# Reshaping a nanobody against VapC1

The target is ribonuclease VapC1 from *Mycobacterium tuberculosis*.

Target sequence: MDECVVDAAAVVDALAGKGASAIVLRGLLKESISNAPHLLDAEVGHALRRAVLSDEISEEQARAALDALPYLIDNRYPHSPRLIEYTWQLRHNVTFYDALYVALATALDVPLLTGDSRLAAAPGLPCEIKLVR

Starting nanobody, numbered sequentially along the chain: QVQLVESGGGLVQAGGSLRLSCAASRSNFELAFMGWYRQAPGKQRELVADIINARLTRYADSVKGRFTIARDNAKNTAYLQMNSLKPEDTAVYYCNAEERRSGFRELWGQGTQVTVSS

Nothing here is measured in a laboratory: every structure and every effect is a computational prediction.

## 1. Binder positions 52, 56, 103 and 104

Leucine in place of Ile52 and Gly103, asparagine in place of Leu56 and tyrosine in place of Phe104 are predicted to weaken binding relative to the starting design, our first reference. Originally, Ile52 and Leu56 rest against target Tyr86, and Phe104 meets a hydrophobic patch around target Leu104. The mutant cannot be placed reliably, so the cause is unclear.

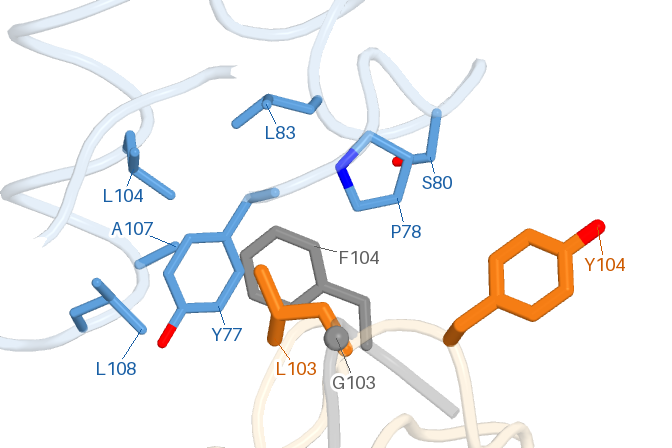
Tyrosine in place of Phe104 and leucine in place of Gly103, overlaid on the reference pose (old side chains gray, new orange), with target Tyr77, Pro78 and Leu104 in blue. Each close-up shows one of several predicted models, with close polar atoms joined by dashes; some don't hold up in repeat predictions, and the text doesn't count them.

## 2. Binder positions 52, 101 and 103

Threonine in place of Ile52, proline in place of Arg101 and arginine in place of Gly103 are disfavored by the calculation. Proline cannot keep Arg101's salt bridge to target Glu3, but without a trustworthy pose that explanation is tentative.

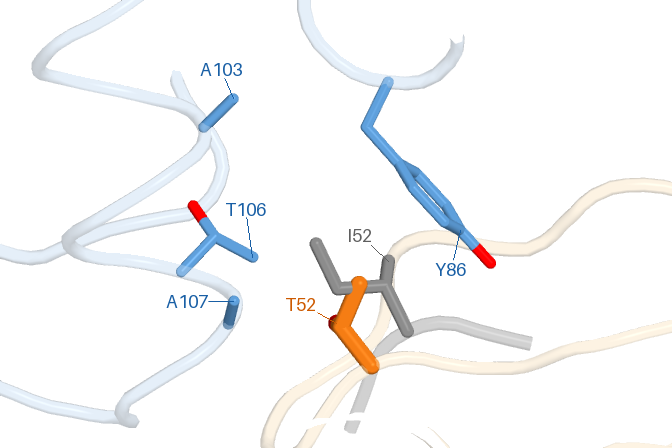
Threonine in place of Ile52, with target Tyr86, Thr106 and Ala107.

## 3. Binder position 52

Alanine in place of Ile52 is predicted to strengthen binding, giving a new reference. Isoleucine presses against target Tyr86, Thr106 and Ala107, which alanine only grazes. Binder Asn53 and Arg55 gain hydrogen bonds to the target backbone at Pro126 and Leu125 respectively, suggesting that less bulk lets the CDR2 loop settle better.

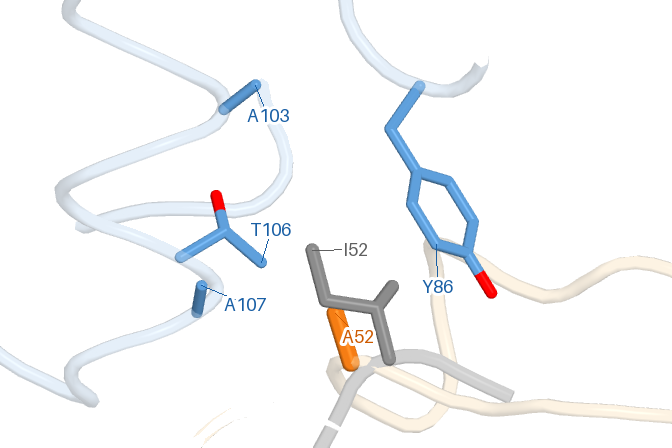
Alanine in place of Ile52, with target Tyr86, Thr106 and Ala107.

## 4. Binder positions 102, 103 and 104

Aspartate in place of Ser102, serine in place of Gly103 and tryptophan in place of Phe104 leave predicted binding about unchanged. Tryptophan adds contacts with target Pro78 and Ser80, perhaps offset by the hydrogen bonds that binder Arg100 loses. The reference stays.

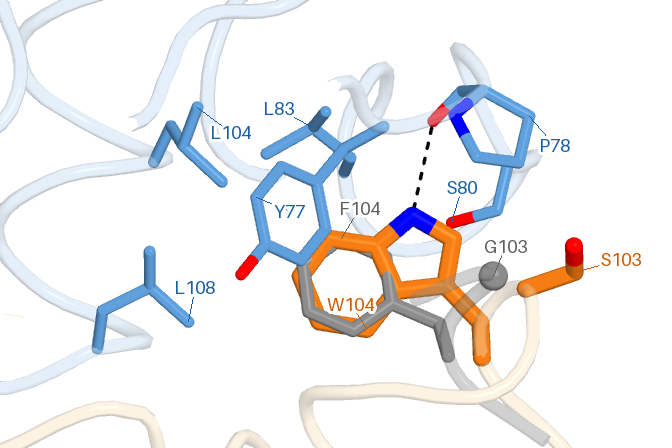
Tryptophan in place of Phe104 and serine in place of Gly103, with target Tyr77, Pro78 and Ser80.

## 5. Binder positions 56, 57 and 102

With serine in place of Leu56, tyrosine in place of Thr57 and arginine in place of Ser102, predicted binding weakens. Leucine covers target Tyr86, Leu90, Thr106 and Pro126, whereas serine reaches only Tyr86. The other two positions hardly engage the target, making lost hydrophobic packing the likeliest cause.

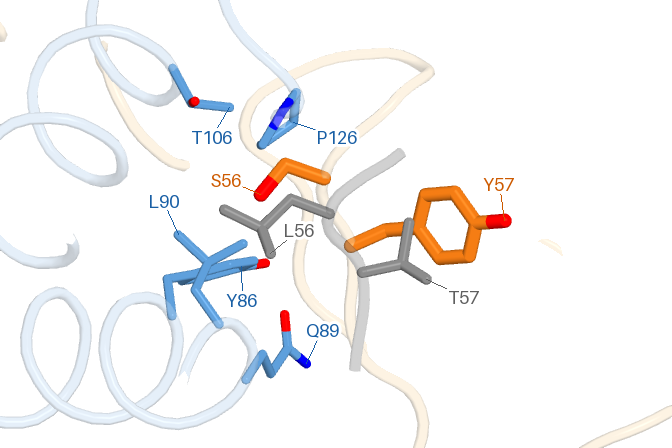
Serine in place of Leu56 and tyrosine in place of Thr57, with target Tyr86, Leu90 and Pro126.

## 6. Binder positions 31 and 98

Phenylalanine in place of Leu31 and aspartate in place of Glu98 are favored by the calculation and carried forward. Residue 31 remains peripheral, and the shorter acid keeps the salt bridge to target Arg82. The benefit may be indirect: binder Arg100 now pairs with target Glu3, and binder Phe104 reaches target Leu83.

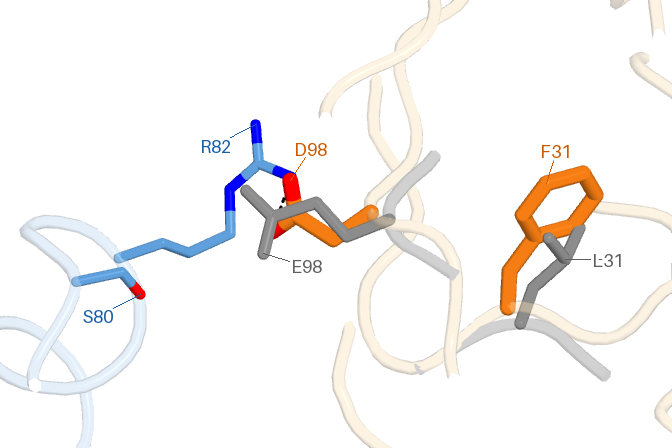
Aspartate in place of Glu98 and phenylalanine in place of Leu31, with target Ser80 and Arg82.

## 7. Binder positions 32, 52 and 55

Isoleucine in place of Ala32, methionine in place of Ala52 and tryptophan in place of Arg55 are strongly disfavored by the calculation. No dependable pose emerges. Both alanines lie near target Ala107, where bulk may crowd, and tryptophan probably cannot reproduce arginine's hydrogen bonds to the target backbone.

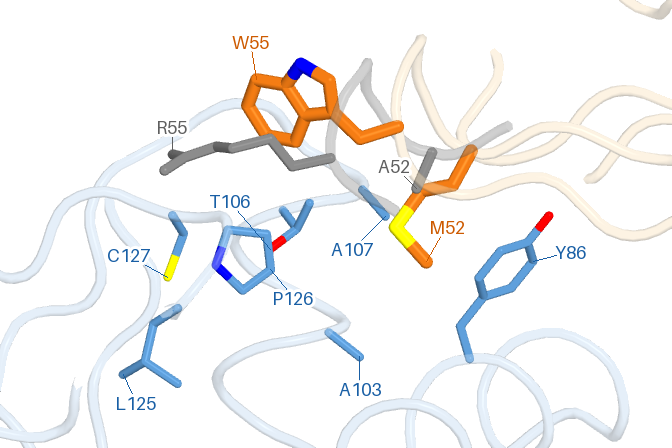
Methionine in place of Ala52 and tryptophan in place of Arg55, with target Tyr86, Ala107 and Pro126.

## 8. Binder positions 50 and 58

Asparagine in place of Asp50 and glutamate in place of Arg58 are predicted to weaken binding greatly. Residue 50 loses its salt bridge to target Arg82 and its side-chain hydrogen bond to target Tyr86. Residue 58 loses its packing and brings negative charge near target Glu85. Either substitution could be costly.

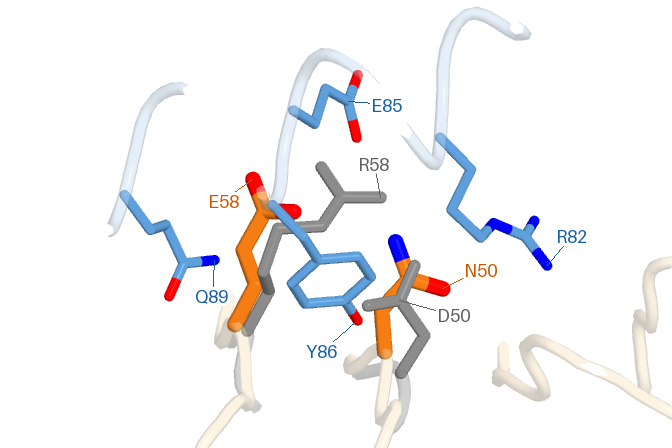
Glutamate in place of Arg58 and asparagine in place of Asp50, with target Arg82, Glu85 and Tyr86.

## 9. Binder positions 53, 54 and 55

Alanine in place of Asn53, asparagine in place of Ala54 and lysine in place of Arg55 strengthen predicted binding, and this mutant becomes the reference. Positions 53 and 55 surrender their hydrogen bonds, but previously idle position 54 appears to compensate. Asn54 nestles against target Thr106 and Asp109 and hydrogen-bonds to the target backbone at Thr106 and Pro126.

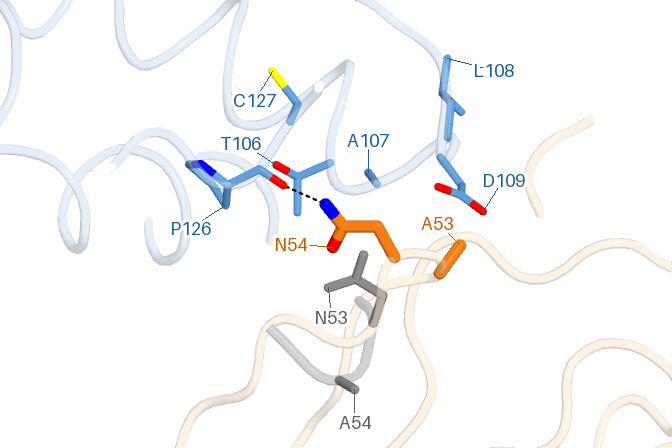
Alanine in place of Asn53 and asparagine in place of Ala54, the old binder overlaid on the new pose, with target Thr106, Asp109 and Pro126.

## 10. Binder positions 52, 54, 58 and 98

This mutant has leucine in place of Ala52, tyrosine in place of Asn54 and Arg58, and glutamine in place of Asp98. The calculation strongly disfavors it. Residue 54 disengages, salt bridges to target Glu85 and Arg82 vanish, and bulk returns beside target Tyr86. Their contributions cannot be separated.

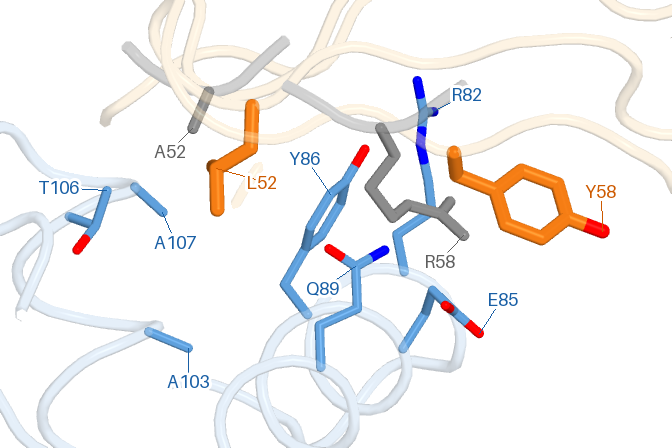
Tyrosine in place of Arg58 and leucine in place of Ala52, with target Glu85, Tyr86 and Thr106.

## 11. Binder position 54

Histidine in place of Asn54 is predicted to weaken binding sharply. The ring merely brushes target Asp109 and loses asparagine's hydrogen bonds to the target backbone. This lone substitution suggests that the site needs the compact amide's geometry.

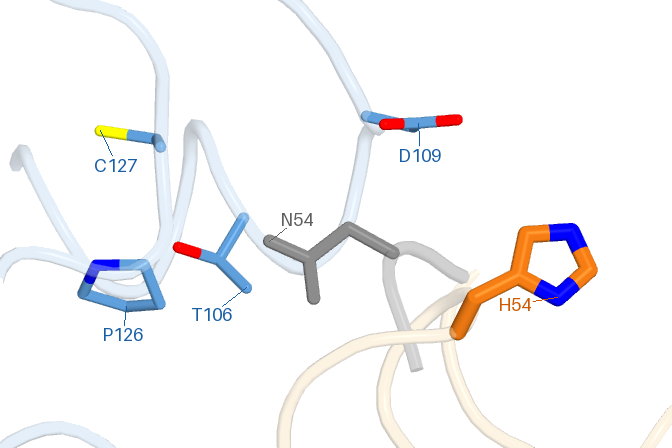
Histidine in place of Asn54, with target Thr106, Asp109 and Pro126.

## 12. Binder positions 30, 56 and 58

Arginine in place of Glu30, tyrosine in place of Leu56 and isoleucine in place of Arg58 are roughly neutral in the calculation, so the reference stands. Tyr56 covers the same target residues as leucine, while Ile58 retains packing but forfeits the salt bridge to target Glu85. Residue 30 makes no lasting contact.

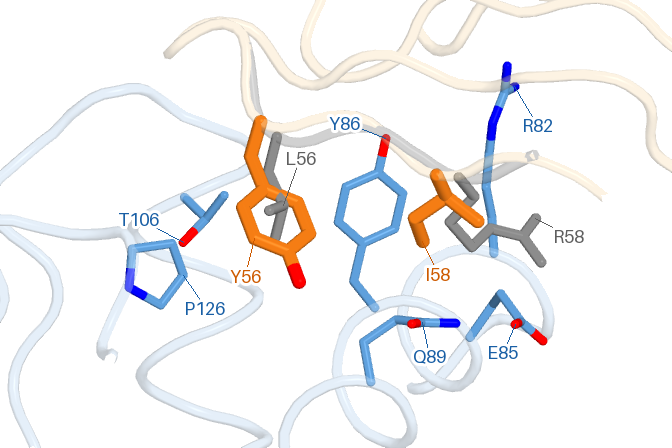
Tyrosine in place of Leu56 and isoleucine in place of Arg58, with target Glu85, Tyr86 and Pro126.

## 13. Binder positions 29, 56 and 58

Valine in place of Phe29, again with tyrosine in place of Leu56 and isoleucine in place of Arg58, is favored by the calculation. All three enter the reference. Residues 56 and 58 pack as in mutant 12, which differs only at positions 29 and 30. Neither of those holds the target, so direct contacts do not explain the gain.

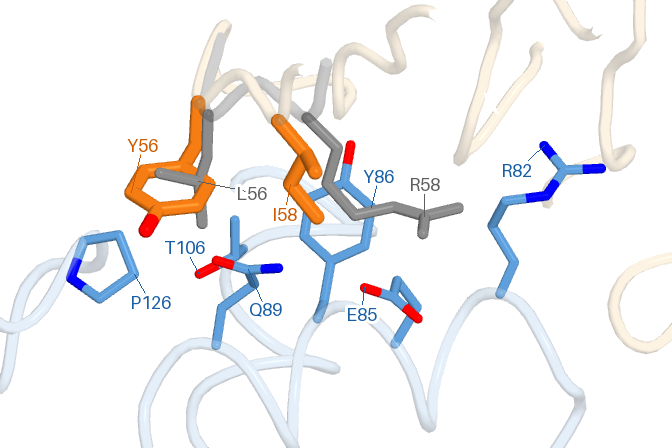
Tyrosine in place of Leu56 and isoleucine in place of Arg58, with target Tyr86, Gln89 and Thr106.

## 14. Binder positions 31, 53 and 54

With isoleucine in place of Phe31, asparagine in place of Ala53 and aspartate in place of Asn54, predicted binding falls steeply. Asn53 gains a hydrogen bond to the backbone of target Thr106, but residue 54 loses its contacts. Aspartate lacks the amide's hydrogen-bond donor and may be repelled by target Asp109.

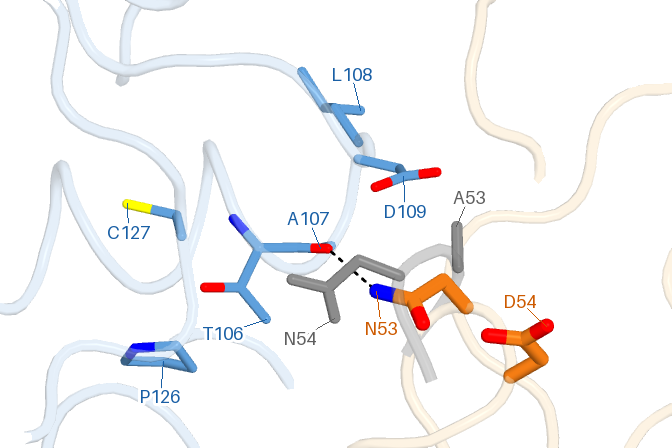
Asparagine in place of Ala53 and aspartate in place of Asn54, with target Thr106, Asp109 and Pro126.

## 15. Binder positions 28, 30, 34 and 98

Aspartate in place of Asn28, arginine in place of Glu30, isoleucine in place of Met34 and alanine in place of Asp98 are predicted to strengthen binding and are kept. The contacts offer no clear reason: the first three positions scarcely meet the target, and residue 98 loses its salt bridge to target Arg82. Binder Asp50 and Glu106 pair with that arginine, perhaps making another acid unnecessary.

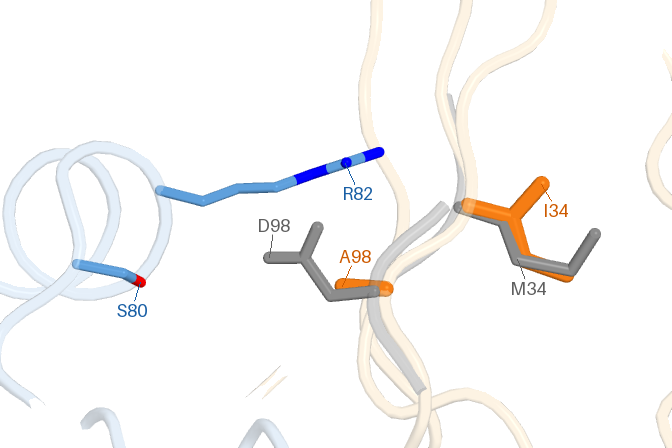
Alanine in place of Asp98 and isoleucine in place of Met34, with target Ser80 and Arg82.

## What VapC1 wants from a binder

Mutant 15 is the best overall, with a confidently modelled interface and far stronger predicted binding than the start.

Final sequence: QVQLVESGGGLVQAGGSLRLSCAASRSDVRFAFIGWYRQAPGKQRELVADIAANKYTIYADSVKGRFTIARDNAKNTAYLQMNSLKPEDTAVYYCNAAERRSGFRELWGQGTQVTVSS

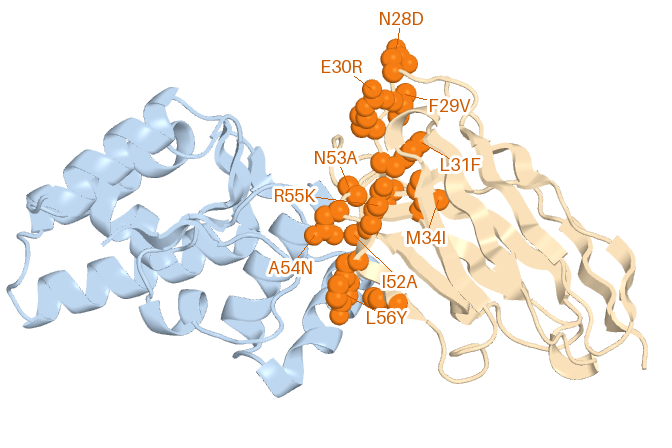
The final complex, target pale blue and binder pale orange, with side chains that differ from the start as orange spheres.

The clearest predicted preferences, each isolated by a single substitution, are a small alanine at binder position 52 and asparagine at 54, which hydrogen-bonds to the target backbone.

With less certainty about individual residues, the predictions favor an acid at 50 facing target Arg82, and aromatic or aliphatic side chains at 33, 56 and 58 around target Tyr86. An aromatic at binder position 104 covers the patch near target Tyr77, while binder Arg100 pairs with target Glu3.

The calculations argue against histidine at 54 and, from combined substitutions, against tyrosine or aspartate there, bulk at 52, serine at 56, and neutralizing Asp50 while placing an acid beside target Glu85.